# Designing a minibinder against a TIGR04076 family protein from Eubacterium

Target sequence: MGALTHTIQPDILTTSTKNVVNQLRACDTEEEEIMSEKVRITVLKKLLLSDVVNQFAGKDAIGICGKFEEGDEYITDGRTVPEGFCTWAWADIFKDIIFVRNNMECIGTLDKQSQIASCTDGFRPVVFRIEPID

Starting binder sequence: NIYRERIEKLKEKAKRGEPESEEILKNQKNIFEELMNDEKYKYVSSEKKAMVRNVISFFLKKFEGKPISKKELLKLINMFKDVIEVFIDEVENQ

Predicted structure:
Amino acid sequence: MGALTHTIQPDILTTSTKNVVNQLRACDTEEEEIMSEKVRITVLKKLLLSDVVNQFAGKDAIGICGKFEEGDEYITDGRTVPEGFCTWAWADIFKDIIFVRNNMECIGTLDKQSQIASCTDGFRPVVFRIEPID
Amino acid sequence: NIYRERIEKLKEKAKRGEPESEEILKNQKNIFEELMNDEKYKYVSSEKKAMVRNVISFFLKKFEGKPISKKELLKLINMFKDVIEVFIDEVENQ
């Protein structure tokens, strides 16, 4: 009678409750997202759309972009426009910078963690590569 | 800042999986619209407002009507935070 009564009630319930709470807390801590602190922007290519320029450009829009040189690099966290970076191009690629910084899967690139983007100049676009920096 | 706090609360809800992803996306859109109309930020340039509005629309449209994983949802919330920090930083650096 004493052994049966002694083993039945408080200890078993208390132990089960603690185990459930601990398991829930452990599950709650595993979902850290991966984020790069900064990205590198590389000027890959300066283009001149000669056929469009010849047909539709005015006298003042006759040359390739003068704001960048191919191979130029910029390191940024995306919060401020880097010194010397064209503000038009910055506005065009800002979404891509944020995308890459947050390790979203980029579409159409061999490296899914990097993006190829361009400014929206219809006559002389500039093409950039945006890649994460660890 | 109330917008940072609301985003962090939304992120915690997403980590727990409490509301459906569509409800999380709706709440992000509401936070954004309130931010864009907040008098505190009235002097942010129209160029920066347009850039931010276009980026947020792009992010939300990418996931519209599609299943979204918990990992992708958390990344979306962080991207949203990155974008609004451009707004907040401009005012706080005055």

Every structure here is predicted, and every verdict on binding is computed from those models rather than measured.

## 1. Positions 78 and 82

In binder helix 4, Asn78 grazes target Asn102, while Asp82 packs against target Ile98, forms a salt bridge with Arg101 and hydrogen-bonds to Asn102. What follows from mutating asparagine 78 to tryptophan and aspartate 82 to asparagine?

Result: Predicted affinity decreases, and no reliable binding pose emerges. Losing the charge that pairs with Arg101 is a plausible cause, though the bulky tryptophan may contribute. The starting design remains the parent sequence, the best so far and the basis for the next candidate.

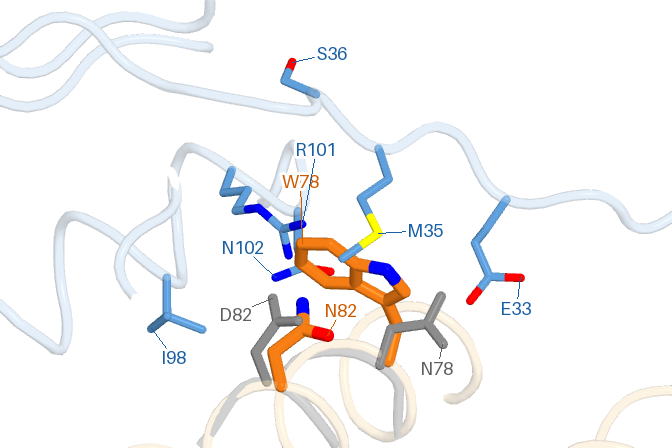
Asparagine 78 to tryptophan and aspartate 82 to asparagine near target Ile98, Arg101 and Asn102, with old side chains gray, new ones orange and target residues blue. These views use one predicted model apiece and draw its polar contacts as dashes; a bond that most other predictions lack is treated as absent in the text.

## 2. Position 1

The binder's first residue lies in a loop and makes no lasting contact with the target. Does mutating asparagine 1 to serine matter?

Result: The mutation is predicted to be neutral and is not kept. The pose shifts, but serine also stays clear of the target, which probably explains the similar outcome.

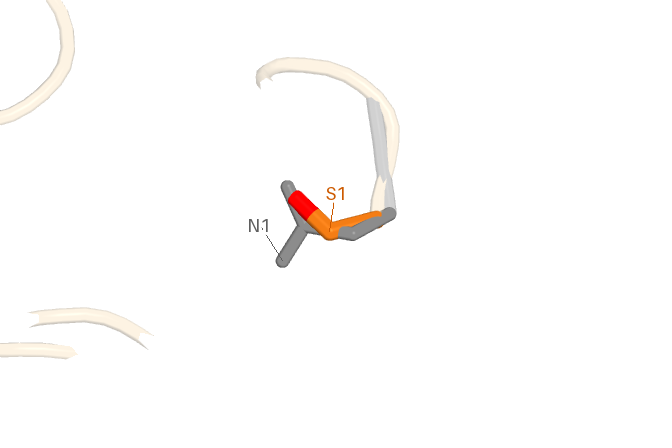
Asparagine 1 to serine, with no target residue close enough to draw.

## 3. Positions 55 and 78

Val55, in binder helix 3, rests against target Phe94 and Lys95, and binder Asn78 brushes target Asn102. How does a candidate with valine 55 to isoleucine and asparagine 78 to aspartate fare?

Result: It scores below the parent sequence and is dropped. Its placement on the target is uncertain. Isoleucine's extra carbon may crowd a tight site, or the new negative charge may be unwelcome.

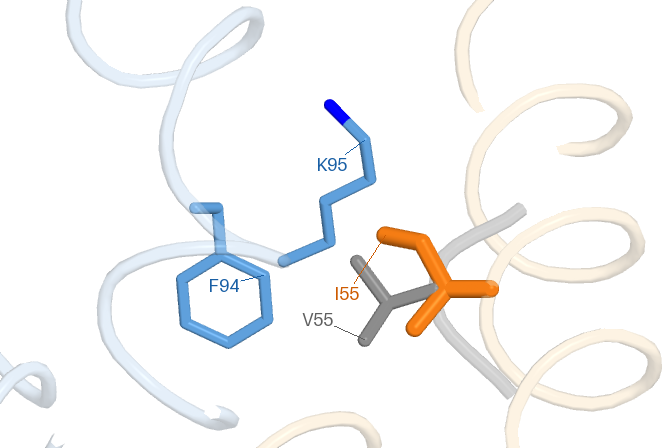
Valine 55 to isoleucine beside target Phe94 and Lys95.

## 4. Positions 16 and 79

Binder Arg16, in helix 1, has no regular target partner, whereas Met79, in helix 4, nestles among target Ile98, Phe99, Asn102 and Met104. What is the effect of arginine 16 to histidine with methionine 79 to phenylalanine?

Result: Predicted affinity is lower, so the parent sequence stands. No convincing complex forms in the model. The likelier culprit is position 79, where a rigid ring may not fit the space that flexible methionine fills.

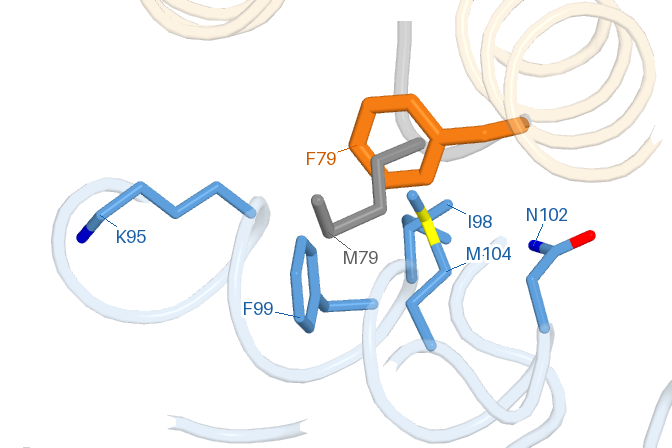
Methionine 79 to phenylalanine among target Ile98, Phe99, Asn102 and Met104.

## 5. Positions 55 and 75

Binder Val55 contacts target Phe94 and Lys95. Binder Lys75, in helix 4, hydrogen-bonds to the backbone of target Asn103 and lies against Met104. What do valine 55 to phenylalanine and lysine 75 to isoleucine do together?

Result: This candidate is expected to be a weaker binder and is set aside. It lacks a dependable pose. Isoleucine's side chain cannot donate lysine's hydrogen bond, and phenylalanine may be too large for position 55; either could be responsible.

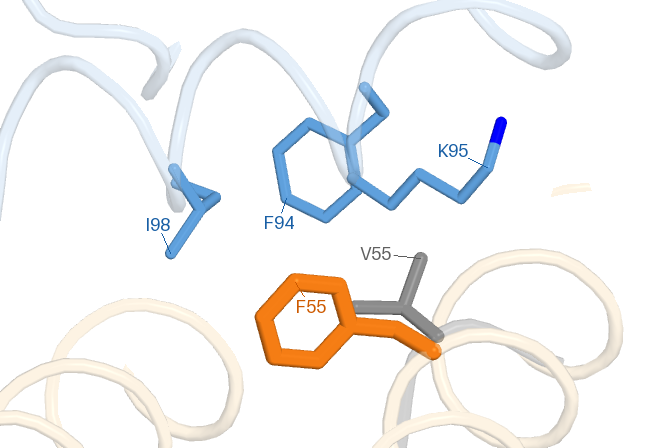
Valine 55 to phenylalanine near target Phe94, Lys95 and Ile98.

## 6. Position 59

Phe59, in binder helix 3, presses against target Ile98 and Phe99. How does phenylalanine 59 to histidine change the prediction?

Result: The mutation is predicted to be deleterious and is discarded. The binder can no longer be placed with confidence. Histidine keeps a flat ring but is smaller and more polar, which suggests that this patch needs a hydrophobic partner.

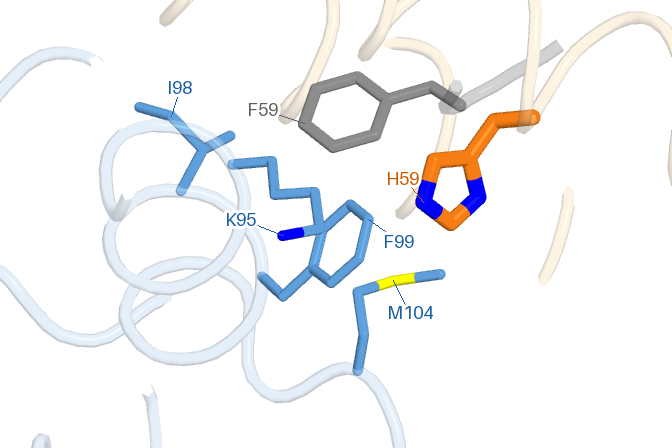
Phenylalanine 59 to histidine near target Lys95, Ile98, Phe99 and Met104.

## 7. Positions 55 and 75

Binder Val55 meets target Phe94 and Lys95, and binder Lys75 engages target Asn103 and Met104. What about valine 55 to isoleucine with lysine 75 to tyrosine?

Result: Predicted affinity decreases, and the parent sequence is retained. The pose is unresolved. Each candidate that has enlarged position 55 has lost ground, hinting at crowding, but each carried another mutation. Here tyrosine may fail to reproduce lysine's bond to the target backbone.

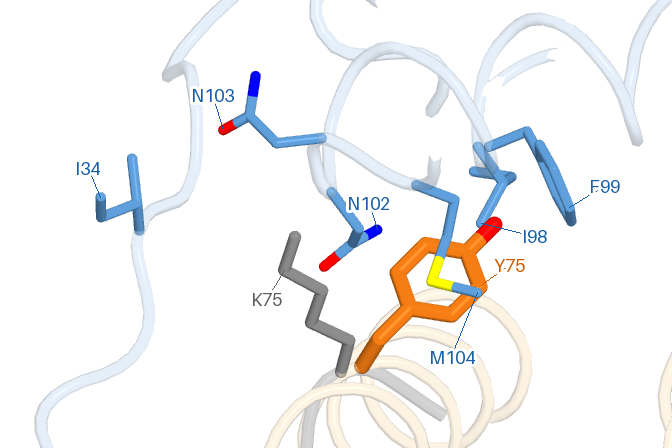
Lysine 75 to tyrosine near target Asn102, Asn103 and Met104.

## 8. Position 71

Lys71, in binder helix 4, makes no persistent target contact. What comes of mutating lysine 71 to leucine?

Result: Predicted affinity increases, and this candidate becomes the parent sequence. Leu71 lies against target Glu31 and Glu33. The pose shifts, with binder Asn78 reaching target Met35 and binder Met51 leaving target Phe94. Leucine may help by covering the carbon stems of the glutamates, since even charged residues offer some nonpolar surface.

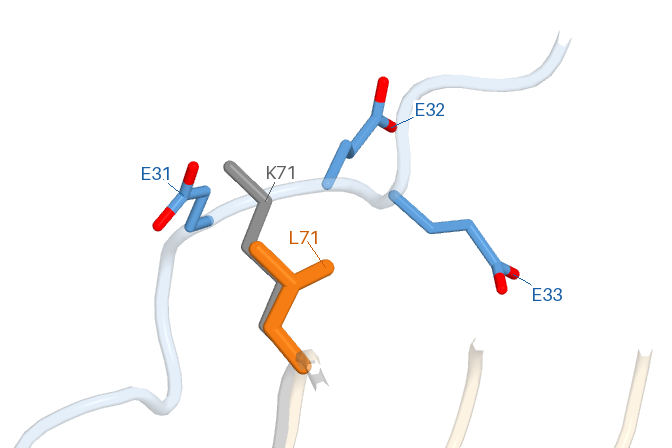
Lysine 71 to leucine beside target Glu31, Glu32 and Glu33.

## 9. Position 79

Binder Met79 fills the space between target Ile98, Phe99, Asn102 and Met104. What happens with methionine 79 to leucine?

Result: The candidate scores below the parent sequence, so methionine stays. No trustworthy pose is found. Leucine is hydrophobic too, but shorter and branched. Together with the phenylalanine candidate, this suggests that the site depends on methionine's shape and flexibility.

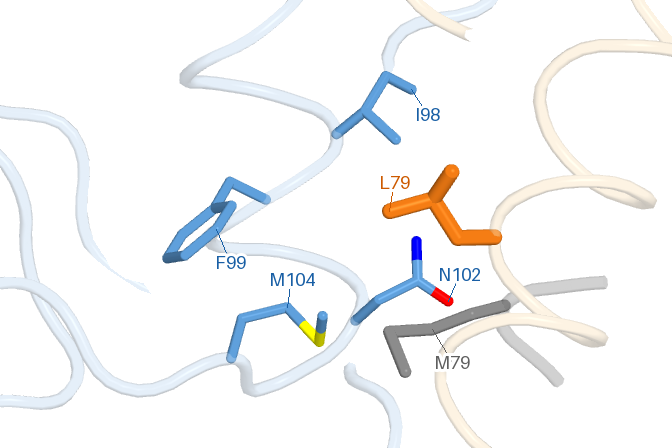
Methionine 79 to leucine among target Ile98, Phe99, Asn102 and Met104.

## 10. Position 85

Glu85, in binder helix 4, lies along target Arg79 and forms a salt bridge with it. How does glutamate 85 to alanine fare?

Result: Predicted affinity is about the same, and the parent sequence keeps glutamate. Ala85 only skims Arg79, and in the shifted pose binder Asn78 leaves target Met35. The bridge appears dispensable, perhaps because binder Asp89 also pairs with that arginine.

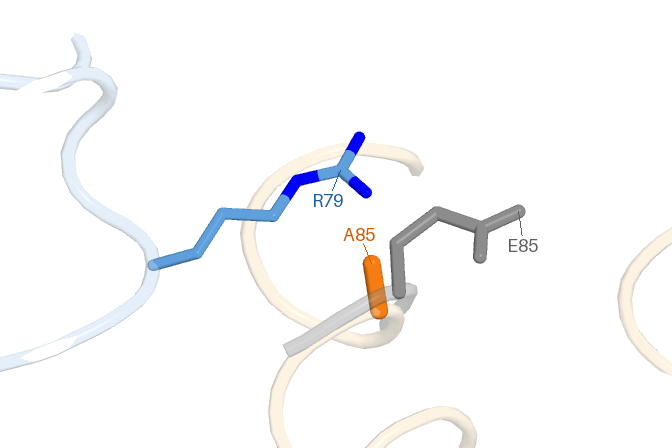
Glutamate 85 to alanine beside target Arg79.

## 11. Position 66

Lys66 sits in a binder loop without a consistent target partner. What does lysine 66 to serine do?

Result: It is predicted to be neutral and is not adopted. Ser66 finds no partner either. As the pose moves, binder Met51 regains target Phe94 while binder Asn78 loses target Met35, changes that may offset each other.

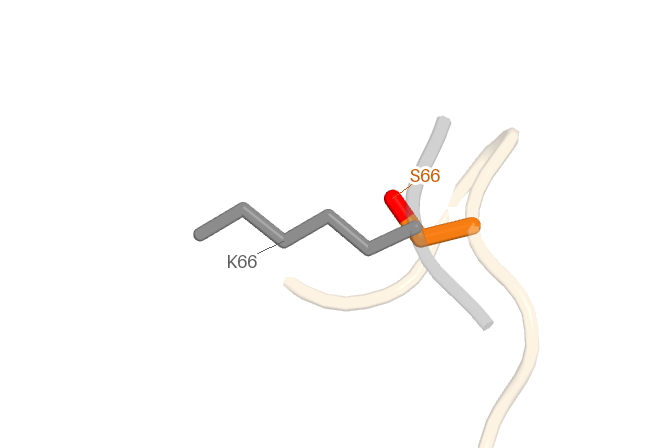
Lysine 66 to serine, with no target residue near enough to show.

## 12. Positions 17 and 74

Binder Gly17 is a loop residue with no stable target contact, and Leu74, in helix 4, lightly touches target Glu33. What follows from glycine 17 to alanine with leucine 74 to asparagine?

Result: A weaker binder is expected, and neither mutation is kept. The model gives no firm placement, and the sparse original contacts do not explain why. The binder's own fold may suffer, since glycine permits unusual turns and asparagine suits helices less than leucine does.

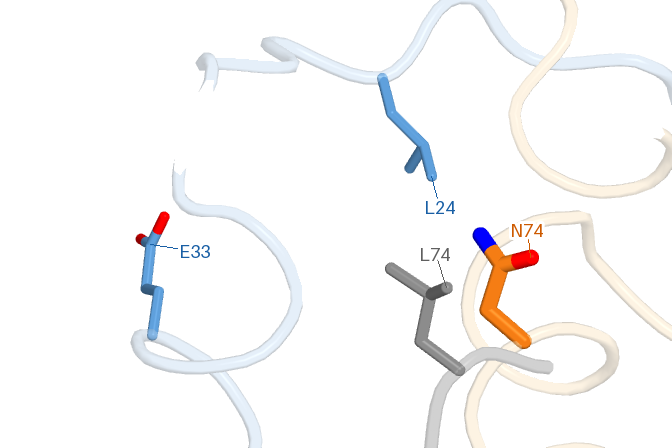
Leucine 74 to asparagine near target Leu24 and Glu33.

## 13. Positions 55 and 60

In binder helix 3, Val55 sits against target Phe94 and Lys95, while Leu60 has no sustained target contact. What is the effect of valine 55 to alanine with leucine 60 to histidine?

Result: Predicted affinity is much higher, and both mutations enter the parent sequence. Ala55 keeps valine's partners, and His60 stays off the interface. In the shifted pose, binder Met51 and Val83 gain packing against target Phe94 and Ile98 respectively, while binder Asn78 loses target Met35. A smaller residue 55 may let the helix seat better, consistent with the setbacks for larger ones, although a contribution from His60 cannot be excluded.

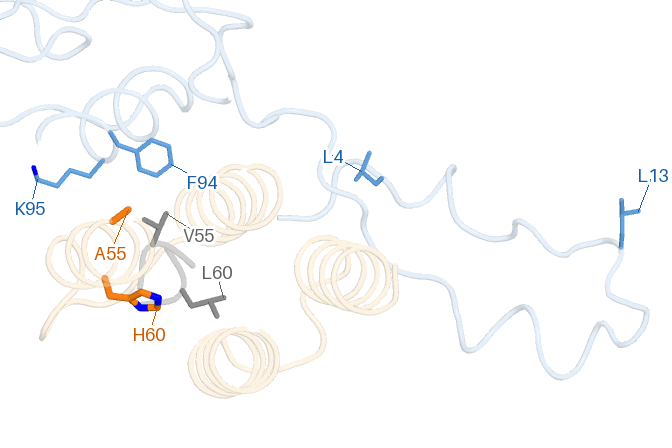
Valine 55 to alanine and leucine 60 to histidine, with target Leu4, Leu13, Phe94 and Lys95.

## 14. Position 51

Met51, in binder helix 3, covers target Ala91 and Phe94. How does methionine 51 to leucine compare?

Result: It scores below the parent sequence and is rejected. Leu51 touches the same residues, but the pose shifts and binder Glu85 loses its salt bridge to target Arg79. Since removing that bridge was neutral earlier, a poorer fit of the branched side chain may matter more.

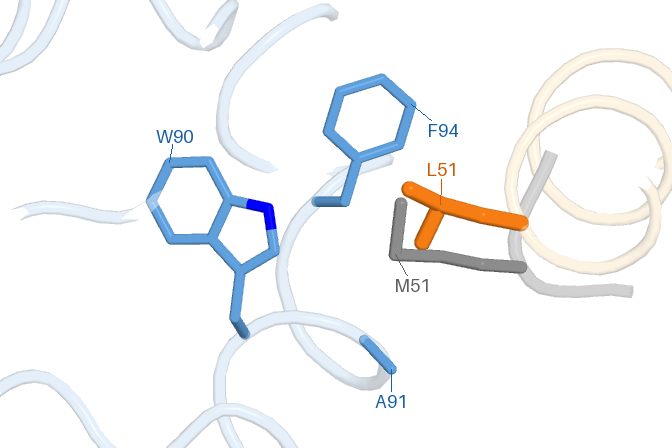
Methionine 51 to leucine beside target Trp90, Ala91 and Phe94.

## 15. Positions 85 and 87

In binder helix 4, Glu85 pairs with target Arg79, and Phe87 makes no lasting target contact. What do glutamate 85 to aspartate and phenylalanine 87 to leucine do together?

Result: The pair is predicted to be beneficial and joins the parent sequence. Asp85 preserves the packing and salt bridge, while binder Lys81 comes near target Arg79, a potentially repulsive arrangement. These contacts do not explain the gain. The shorter acid or altered packing within the binder might, but neither mutation is tested alone.

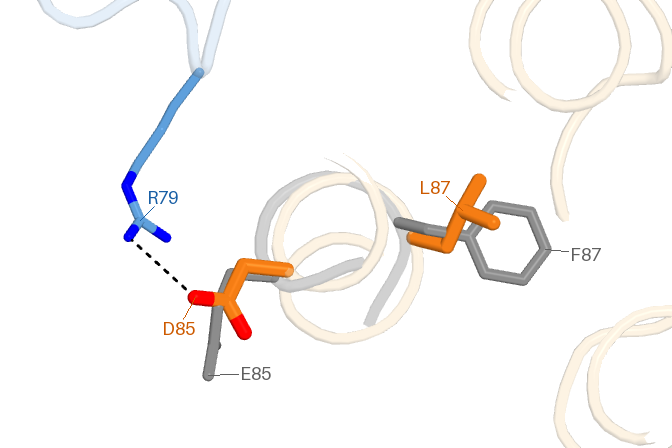
Glutamate 85 to aspartate and phenylalanine 87 to leucine, with target Arg79.

## 16. Position 55

Binder Ala55 tucks against target Phe94 and Lys95. What happens on mutating alanine 55 to methionine?

Result: Predicted affinity decreases sharply, so alanine stays. No credible pose remains. This candidate isolates position 55 and supports the inference that there is little room there, even for a side chain as flexible as methionine.

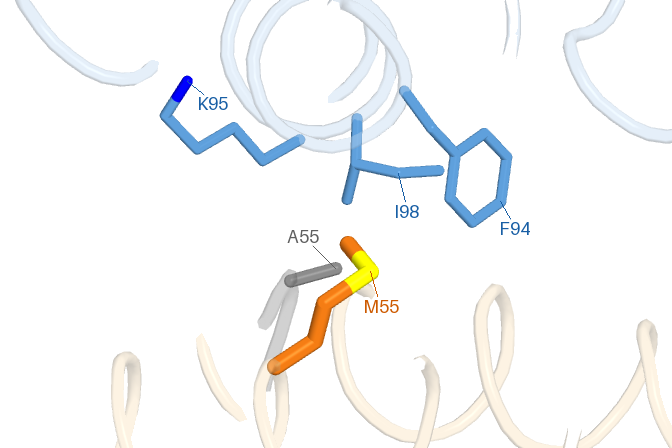
Alanine 55 to methionine near target Phe94, Lys95 and Ile98.

## 17. Position 9

Lys9, in binder helix 1, has no regular contact with the target. What does the charge reversal lysine 9 to glutamate do?

Result: Predicted affinity is essentially unchanged, and the parent sequence stays as it is. Glu9 does not engage the target either, so its charge probably matters little.

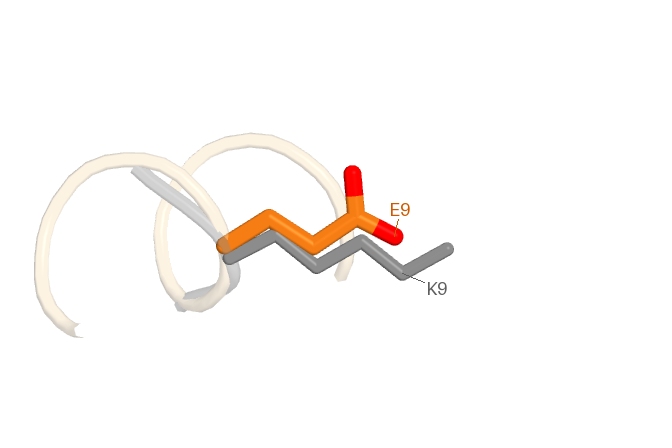
Lysine 9 to glutamate, with no target residue within drawing range.

## 18. Positions 1 and 19

Binder loop residues Asn1 and Pro19 both lack stable target contacts. How does asparagine 1 to serine with proline 19 to valine fare?

Result: The candidate scores about level with the parent sequence and is not carried forward. Neither new residue settles against the target, which likely accounts for the neutral outcome.

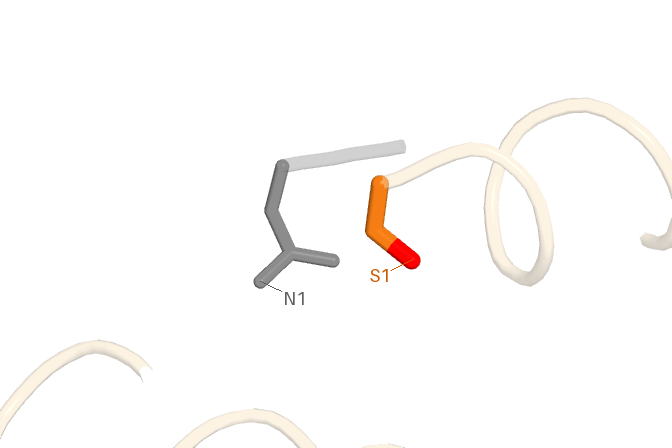
Asparagine 1 to serine, with no target residue close enough to appear.

## What the predictions favor

The best design is candidate 15, with a predicted affinity far higher than that of the start. It carries valine 55 to alanine, leucine 60 to histidine, lysine 71 to leucine, glutamate 85 to aspartate and phenylalanine 87 to leucine.

Final binder sequence: NIYRERIEKLKEKAKRGEPESEEILKNQKNIFEELMNDEKYKYVSSEKKAMVRNAISFFHKKFEGKPISKLELLKLINMFKDVIDVLIDEVENQ

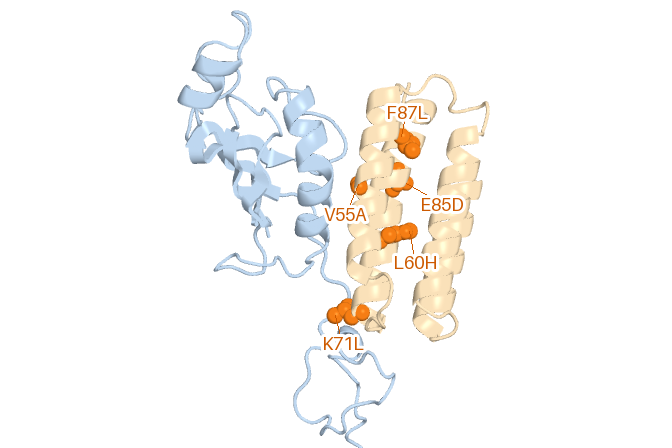
The final complex, with the target pale blue, the binder pale orange and side chains that differ from the start as orange spheres.

The predictions favor a closely fitted hydrophobic face on binder helices 3 and 4, covering target Ala91, Phe94, Ile98, Phe99 and Met104. They prefer flexible methionine at binder positions 51 and 79, a nonpolar ring at 59 and a small side chain at 55. Binder Phe58, Lys62, Phe63, Val83 and Val86 complete the packing, though none is varied here.

Around this core, leucine is favored at binder position 71, against target Glu33, which also pairs with binder Lys11 and Asn78. The best model keeps binder Lys75 bonded to the backbone of target Asn103, and binder Asp82 paired with target Arg101 and Asn102, although both are tested only in double mutants. Binder Asp85 and Asp89 meet target Arg79, but the charge at 85 appears optional.

The predictions argue against bulk at binder position 55, histidine at 59, and leucine in place of either interface methionine. The mutations tried away from the interface at positions 1, 9, 19 and 66 offer no predicted gain.